Editing a nanobody against an Aspergillus peptidylprolyl isomerase

The surface this nanobody covers on its target, an Aspergillus peptidylprolyl isomerase, is built from strands, a small piece of helix and several loops, and it mixes hydrophobic side chains with polar and charged ones. All the structures and binding effects described here are computed, not measured.

Target sequence: MGLERKVLSSGNGVDFPTSQDKVTVRYTLGLYDSSKADNNFMGDVIMASYGPPQTIPLEPGSNIRGFLEGVPQMSLGEHAILTFTPDMGLGEQGVYRRDGPLVTMNIPAHTNYVLDIELLAINDKKA

Starting nanobody: QVKLEESGGGLVQAGGSLRLSCAASGRTFSIYAMGWFRQTPGKERELVAAIYWRIDKTHYADSVKGRFTISRDNAKSTVYLQMNSLKPEDTAVYYCAAVGFLSLRLYWGPGTQVTVSS

Predicted structure:
């Protein structure tokens, strides 16, 4: 199983996004670290929404598979931790860049991802 | 389908200035960062400047610090590069680049020529 979901706070249990929707989210994406149980196994941070929530489409091919497959399982208002294998992220090979935000990325090979995410809106419907 | 479109290139004398613009369009694209690369024949593309889309943080190559300024207009999905005190060695094709949120791959514009004459 490539994707696990741990619900931190339940959503409304009735409104689930589809691949035709855009979602408004707040999130932090990091590398899985087994020593970080007190932080939902979130190790080094790769990316975060920073500041205001961000509206992101769910159509196929628009994003990494962990996000596109995990978010439709969440209901409106839900806060969850999505943990997924490298094939649902950027693949089994790592990414090593050193030249600023466009090319500075340090994702070791064979490392799972941890996505802490809040689903704040589905299209125009707010939680 | 993400589309990046540069403008503002051209011919300028040394010591002059140019301002490049790059607009991002297309659905399914949430910008994490944008920036500029440049390339001269026979060499690899090099990063010139980059800007985070949601925080006030920038990065510059050492060769352009103090002369170039990157800025953005989030409402227009547009990044700018103000190039001052231009030198002949700044001559290159300048490429706009963007990285989308959670996709983590670079998208590229077709490039715009900047030529700085002596």
């Amino acid at each position: 199983m490539g994707l696990e979901r741990k619900v931190l706070s339940s959503g409304n249990g009735v409104d689930f996004p589809t691949s035709q929707d855009k979602v408004t989210v707040r999130y932090t994406l990091g590398l899985y670290d087994s020593s970080k149980a007190d932080n939902n196994f979130m190790g080094d941070v790769i990316m975060a929404s920073y500041g205001p929530p961000q509206t992101i489409p769910l159509e196929p091919g628009s994003n990494i598979r962990g996000f596109l497959e995990g978010v439709p399982q969440m209901s409106l208002g839900e806060h969850a931790i999505l943990t997924f294998t490298p094939d649902m992220g950027l693949g089994e090979q790592g990414v090593y860049r050193r030249d600023g935000p466009l090319v500075t990325m340090n994702i070791p090979a064979h490392t799972n991802y941890v996505l802490d995410i809040e689903l704040l809106a589905i299209n125009d419907k707010k939680a | 389908q993400v589309k990046l479109e540069e403008s503002g290139g051209g011919l300028v004398q040394a010591g002059g200035s140019l301002r490049l613009s790059c607009a991002a369009s297309g659905r399914t694209f949430s910008i994490y960062a944008m920036g500029w690369f440049r390339q001269t024949p026979g060499k690899e593309r090099e990063l010139v400047a980059a800007i985070y889309w949601r925080i006030d943080k920038t990065h510059y190559a050492d060769s352009v610090k103090g002369r170039f300024t990157i800025s953005r207009d989030n409402a227009k999905s547009t990044v700018y590069l103000q190039m001052n005190s231009l030198k002949p060695e700044d001559t290159a094709v300048y490429y706009c680049a963007a990285v989308g949120f959670l996709s983590l791959r670079l998208y590229w514009g077709p490039g715009t020529q900047v030529t700085v004459s002596s």

Residues are numbered sequentially along each chain, not by an antibody scheme. Each trial edits the reference, meaning the best design so far, which at first is the starting nanobody.

Q: What does H59L, in the binder's CDR2, do?

A: Predicted binding is essentially unchanged. Binder His59 rests against target Gly100, whereas leucine only grazes target Leu102. Elsewhere, packing on target Pro101 is lost, while binder Tyr32 reaches target Val103 and binder Arg54 hydrogen-bonds to the backbone of target Pro53. These changes may offset one another. The edit is not kept.

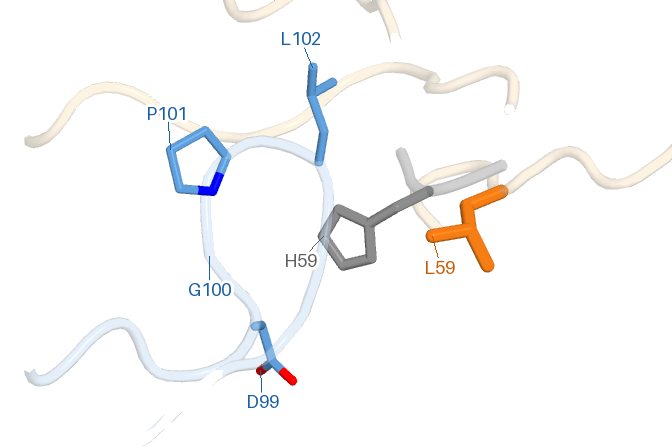
H59L near target Asp99, Gly100, Pro101 and Leu102, with the old side chain gray, the new one orange and target residues blue. These views use one predicted model apiece and draw its polar contacts as dashes; the discussion ignores those that don't recur across predictions.

Q: How does Y52Q, also in CDR2, fare?

A: It is predicted to be tolerated, with no gain. Binder Tyr52 lies against target Pro101, but glutamine finds no lasting partner. The pose shifts, other contacts with target Gly100 and Pro101 disappear, and binder Val99 meets target Val103. The tyrosine contact seems dispensable in this design, and the reference stays as it is.

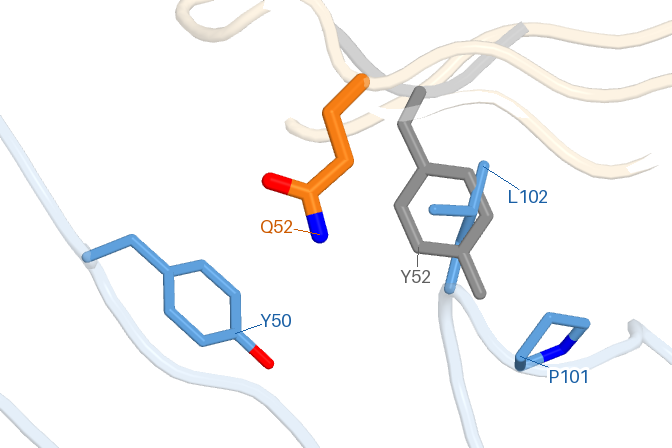
Y52Q with target Tyr50, Pro101 and Leu102.

Q: What follows from G100A, which adds a methyl group in CDR3?

A: The modelled interaction is about as strong as before. Glycine and alanine both merely brush target Met47, so the methyl group apparently adds little. Small changes occur elsewhere: binder Leu104 gains target Ile46, for example, while binder Phe101 loses target Ile56. Glycine stays.

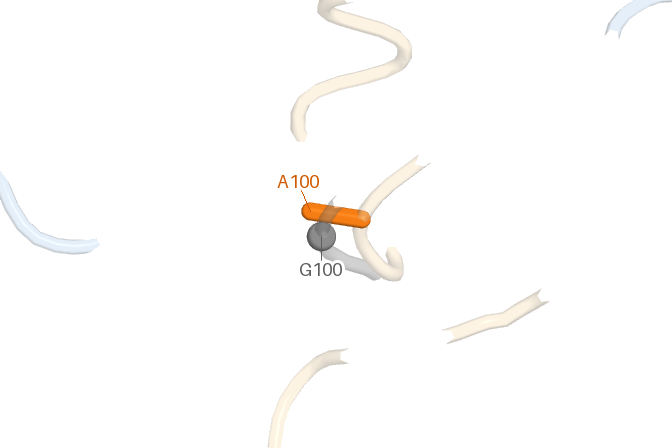
G100A, with no target residue close enough to be drawn.

Q: What happens when G100L and L102F are made together in CDR3?

A: Predicted binding is improved. Binder Leu100, like glycine, hardly reaches target Met47. Binder Phe102 keeps the old leucine's contacts with target Tyr27, Leu29, Ile64 and Phe67, adds target Ile56 and Leu115, and forms a backbone-to-backbone hydrogen bond with target Ile64. Binder Phe101 gives up its backbone hydrogen bond to target Asn63. The larger ring plausibly fills this hydrophobic pocket better, although the paired edits cannot be credited separately. Both enter the reference.

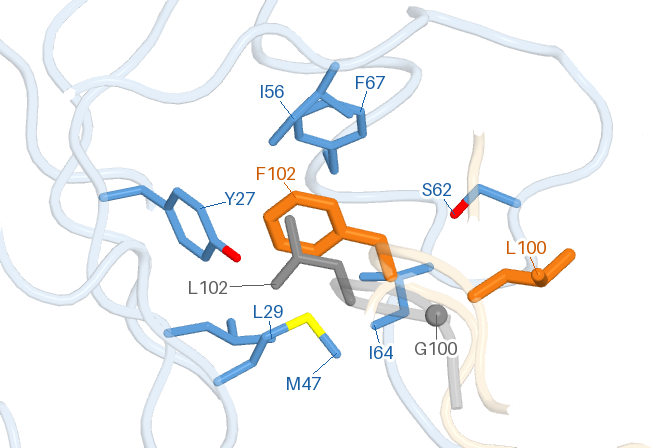
G100L and L102F with target Tyr27, Leu29, Met47, Ile56, Ile64 and Phe67.

Q: What is the effect of F102M?

A: Predicted affinity falls. Methionine reaches most of the same pocket and adds target Asn63, but it loses target Ile56 and the backbone hydrogen bond with target Ile64. Both side chains are hydrophobic, so shape is the likely difference, with a flexible chain fitting less snugly than the phenyl ring. Binder Phe102 is retained.

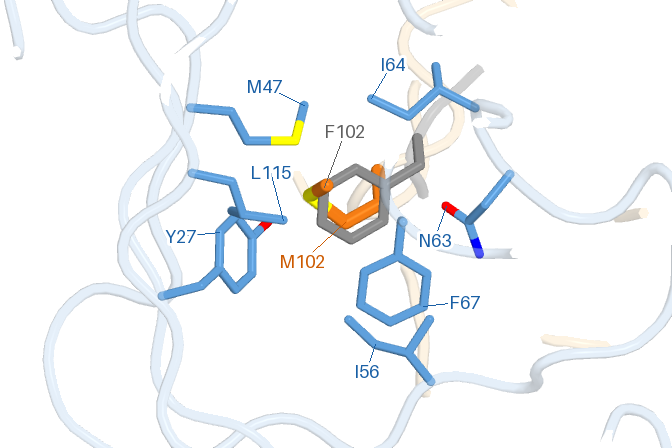
F102M with target Tyr27, Ile56, Asn63, Ile64, Phe67 and Leu115.

Q: How does the design respond to G35M, at the end of CDR1?

A: Predicted binding is greatly reduced, and the edit is dropped. Binder Gly35 sits just within reach of target Leu102, and with methionine there the binder cannot be placed reliably. A long side chain may crowd that target loop or the binder's own structure, but no contacts are available to confirm this.

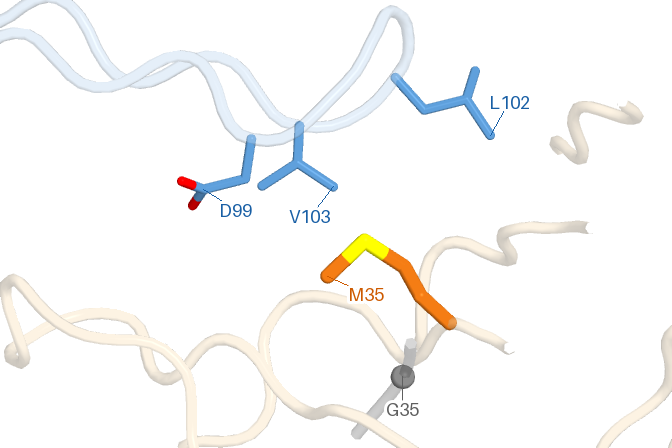
G35M with target Asp99, Leu102 and Val103.

Q: What comes of S103G in CDR3?

A: The modelled interaction gets weaker. Binder Ser103 makes only glancing contact with target Ser62, yet the glycine variant has no dependable binding arrangement. So faint a contact does not explain the loss, though glycine may loosen the loop as well as remove a polar group. Serine stays.

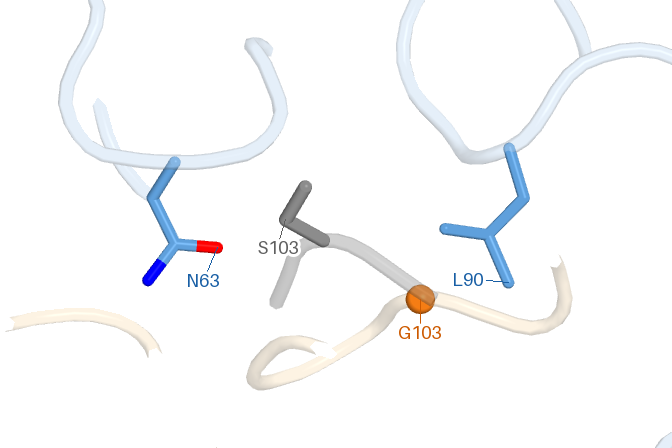
S103G with target Asn63 and Leu90.

Q: What about L104F, one position along?

A: This edit is predicted to be damaging. Binder Leu104 nestles against target Ile46, Met47 and Leu90, whereas the phenylalanine variant's position on the target is uncertain. This hydrophobic patch may have room for a branched aliphatic side chain but not a broad ring. The reference keeps leucine.

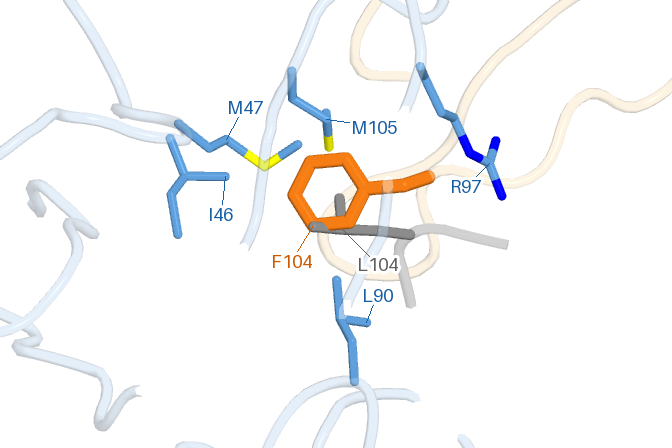
L104F with target Ile46, Met47, Leu90, Arg97 and Met105.

Q: How does F102Q compare with the reference?

A: Predicted affinity falls sharply. Binder Phe102 sits among target Tyr27, Leu29, Ile56, Ile64, Phe67 and Leu115, and with glutamine no trustworthy complex emerges. Burying an amide there would probably cost its hydrogen bonds to water and return little packing. The edit is discarded.

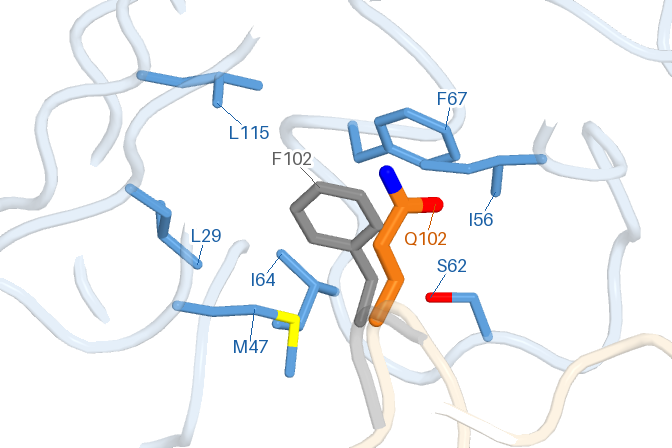
F102Q laid onto the earlier design's pose, with target Leu29, Ile56, Ile64, Phe67 and Leu115.

Q: What does F101H, in CDR3, do?

A: It is predicted to be advantageous. Like phenylalanine, binder His101 contacts target Tyr27, Gln54 and Ile56, but it also hydrogen-bonds to target Tyr27 and Gln54. A ring bearing nitrogens seems to suit a spot where the target offers a hydroxyl and an amide. Nearby, binder Leu104 gains target Leu29 and Ile64, while binder Phe102 loses target Leu29. The edit is carried forward.

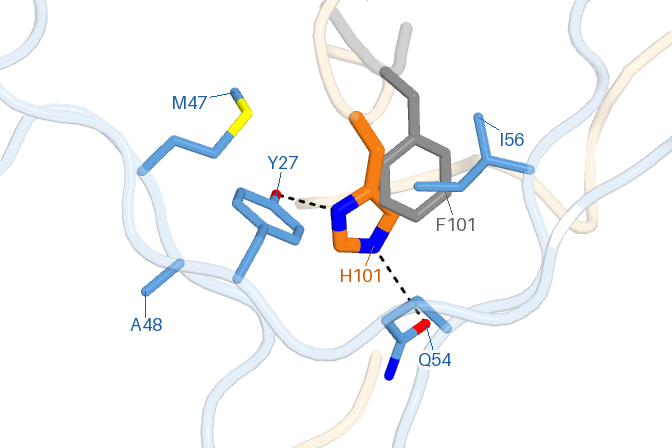
F101H with target Tyr27, Met47, Ala48, Gln54 and Ile56.

Q: What is the result of S103D?

A: The modelled interaction gets stronger. In the current reference, binder Ser103 lies against target Ser62. Aspartate keeps that contact and adds a hydrogen bond to the same residue, although binder His59 parts from target Gly100. A carboxylate is a good hydrogen-bond acceptor, which plausibly accounts for the gain. Asp103 joins the reference.

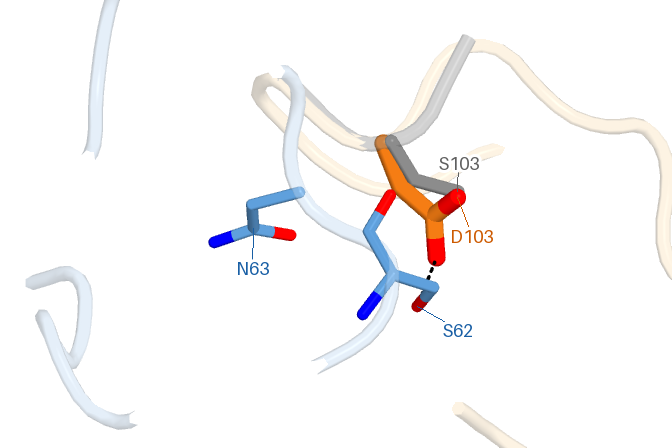
S103D with target Ser62 and Asn63.

Q: How do H101F and F102W fare as a pair?

A: Predicted binding is reduced by a large margin. The pose shifts: binder residue 101 leaves target Tyr27, Gln54 and Ile56, losing its hydrogen bonds, and settles on target Leu29, Ile46, Met47, Leu90 and Met105. Binder Trp102 touches only target Asn63 and makes none of the deeper pocket contacts. Tryptophan may be too bulky to enter, but this trial does not separate the two edits. Neither is kept.

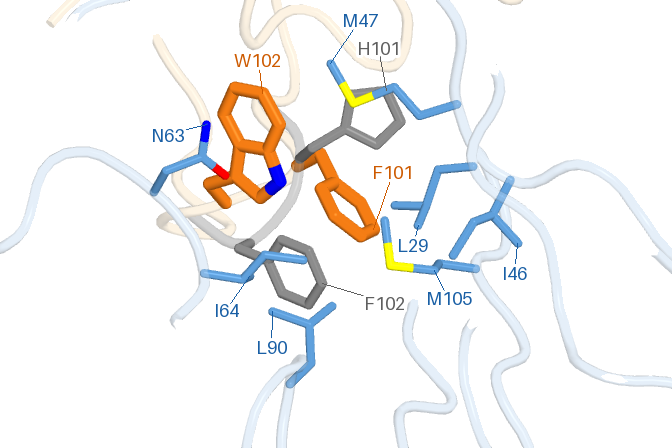
H101F and F102W, with the old binder laid onto the new pose, near target Leu29, Ile46, Met47, Asn63, Leu90 and Met105.

Q: What happens with V99F and F102L together in CDR3?

A: Predicted affinity falls. Binder Val99 contacts target Leu102, whereas Phe99 lies on target Met47 and Met105. Binder Leu102 keeps the backbone bond with target Ile64 and gains target Leu29, but loses packing with target Asn63, Ile64 and Leu115. The hydrogen bond from binder Asp103 to target Ser62 also goes, though others form to target Gly61 and Asn63. A less well filled pocket may contribute, but either edit could be responsible. The reference stands.

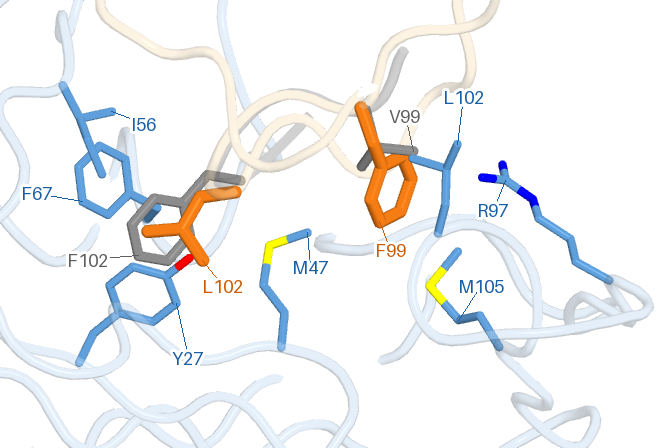
V99F and F102L with target Tyr27, Met47, Ile56, Phe67, Leu102 and Met105.

Q: What does Y52Q do in the present reference?

A: Predicted binding is about the same. Binder Tyr52 now touches target Tyr50 and Pro101, and glutamine keeps the former while trading the latter for target Leu102. Binder Lys57 also meets that leucine, as binder Phe37, Val99 and Leu106 lose it. This target loop appears to accept more than one arrangement. The edit is not adopted.

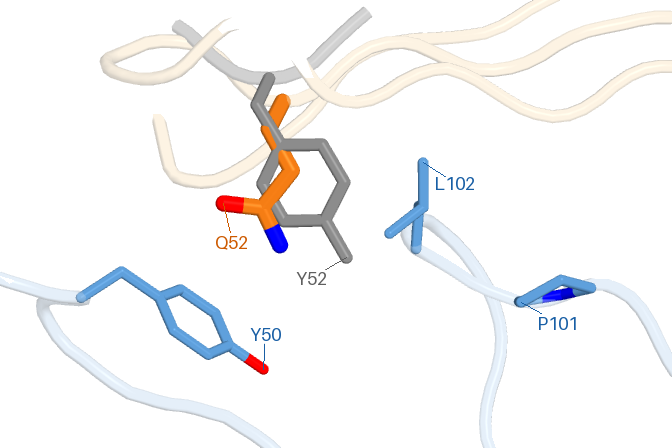
Y52Q beside target Tyr50, Pro101 and Leu102.

Q: How does F29D, in CDR1, affect the design?

A: Predicted affinity holds roughly level. Binder Phe29 leans on target Thr55, while Asp29 instead makes a backbone hydrogen bond to target Gln54, which also gains a hydrogen bond from binder Arg54. The polar contacts may make up for the lost packing. The reference keeps phenylalanine.

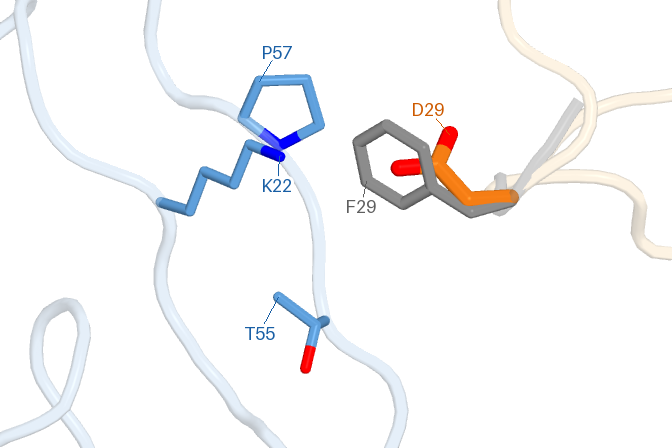
F29D with target Lys22, Thr55 and Pro57.

Q: What is the effect of Y32G, also in CDR1?

A: The modelled interaction gets weaker. Binder Tyr32 spans target Met47 and Tyr50, whereas glycine scarcely reaches the methionine. Binder Leu106 also loses target Leu102. New contacts from binder His101 to target Ser49 and from binder Phe102 to target Val25 apparently do not replace the surface the ring covers. Tyrosine stays.

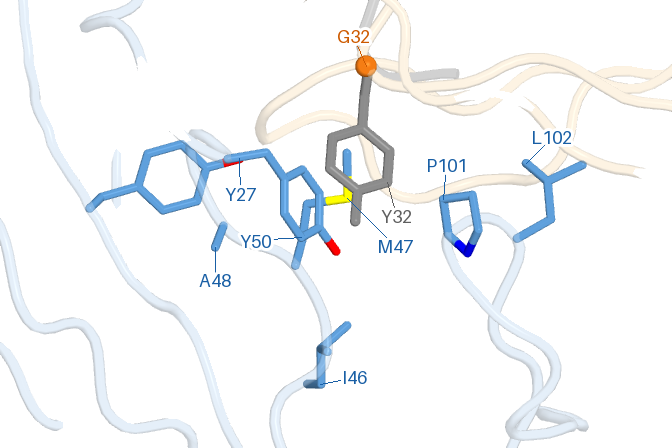
Y32G with target Tyr27, Met47, Tyr50, Pro101 and Leu102.

The best design overall carries G100L, F101H, L102F and S103D. Its predicted binding is greatly improved over the starting nanobody's, and its interface is modelled with moderate confidence.

Final nanobody: QVKLEESGGGLVQAGGSLRLSCAASGRTFSIYAMGWFRQTPGKERELVAAIYWRIDKTHYADSVKGRFTISRDNAKSTVYLQMNSLKPEDTAVYYCAAVLHFDLRLYWGPGTQVTVSS

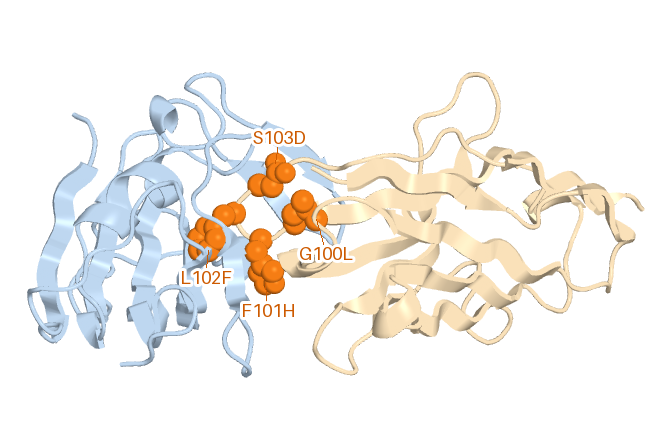
The whole final complex, with the target pale blue, the binder pale orange and the side chains that differ from the start as orange spheres.

The predictions favor an interface carried by binder positions 101 to 104. At 102 they favor phenylalanine, in the pocket lined by target Tyr27, Ile56, Ile64, Phe67 and Leu115. Its neighbors do best when they both pack and hydrogen-bond: histidine at 101 with target Tyr27 and Gln54, and aspartate at 103 with target Ser62. Leucine suits 104, against target Leu29, Met47, Ile64 and Leu90. Outside CDR3, the predictions favor tyrosine at binder position 32 and glycine at 35. Binder positions 29, 52 and 59 tolerate the edits tried, and the separate value of binder Leu100 is unknown.

The binder edits to avoid, by these predictions, are methionine and especially glutamine at 102, methionine at 35, phenylalanine at 104, glycine at 32 or 103, and the pairings of H101F with F102W and V99F with F102L.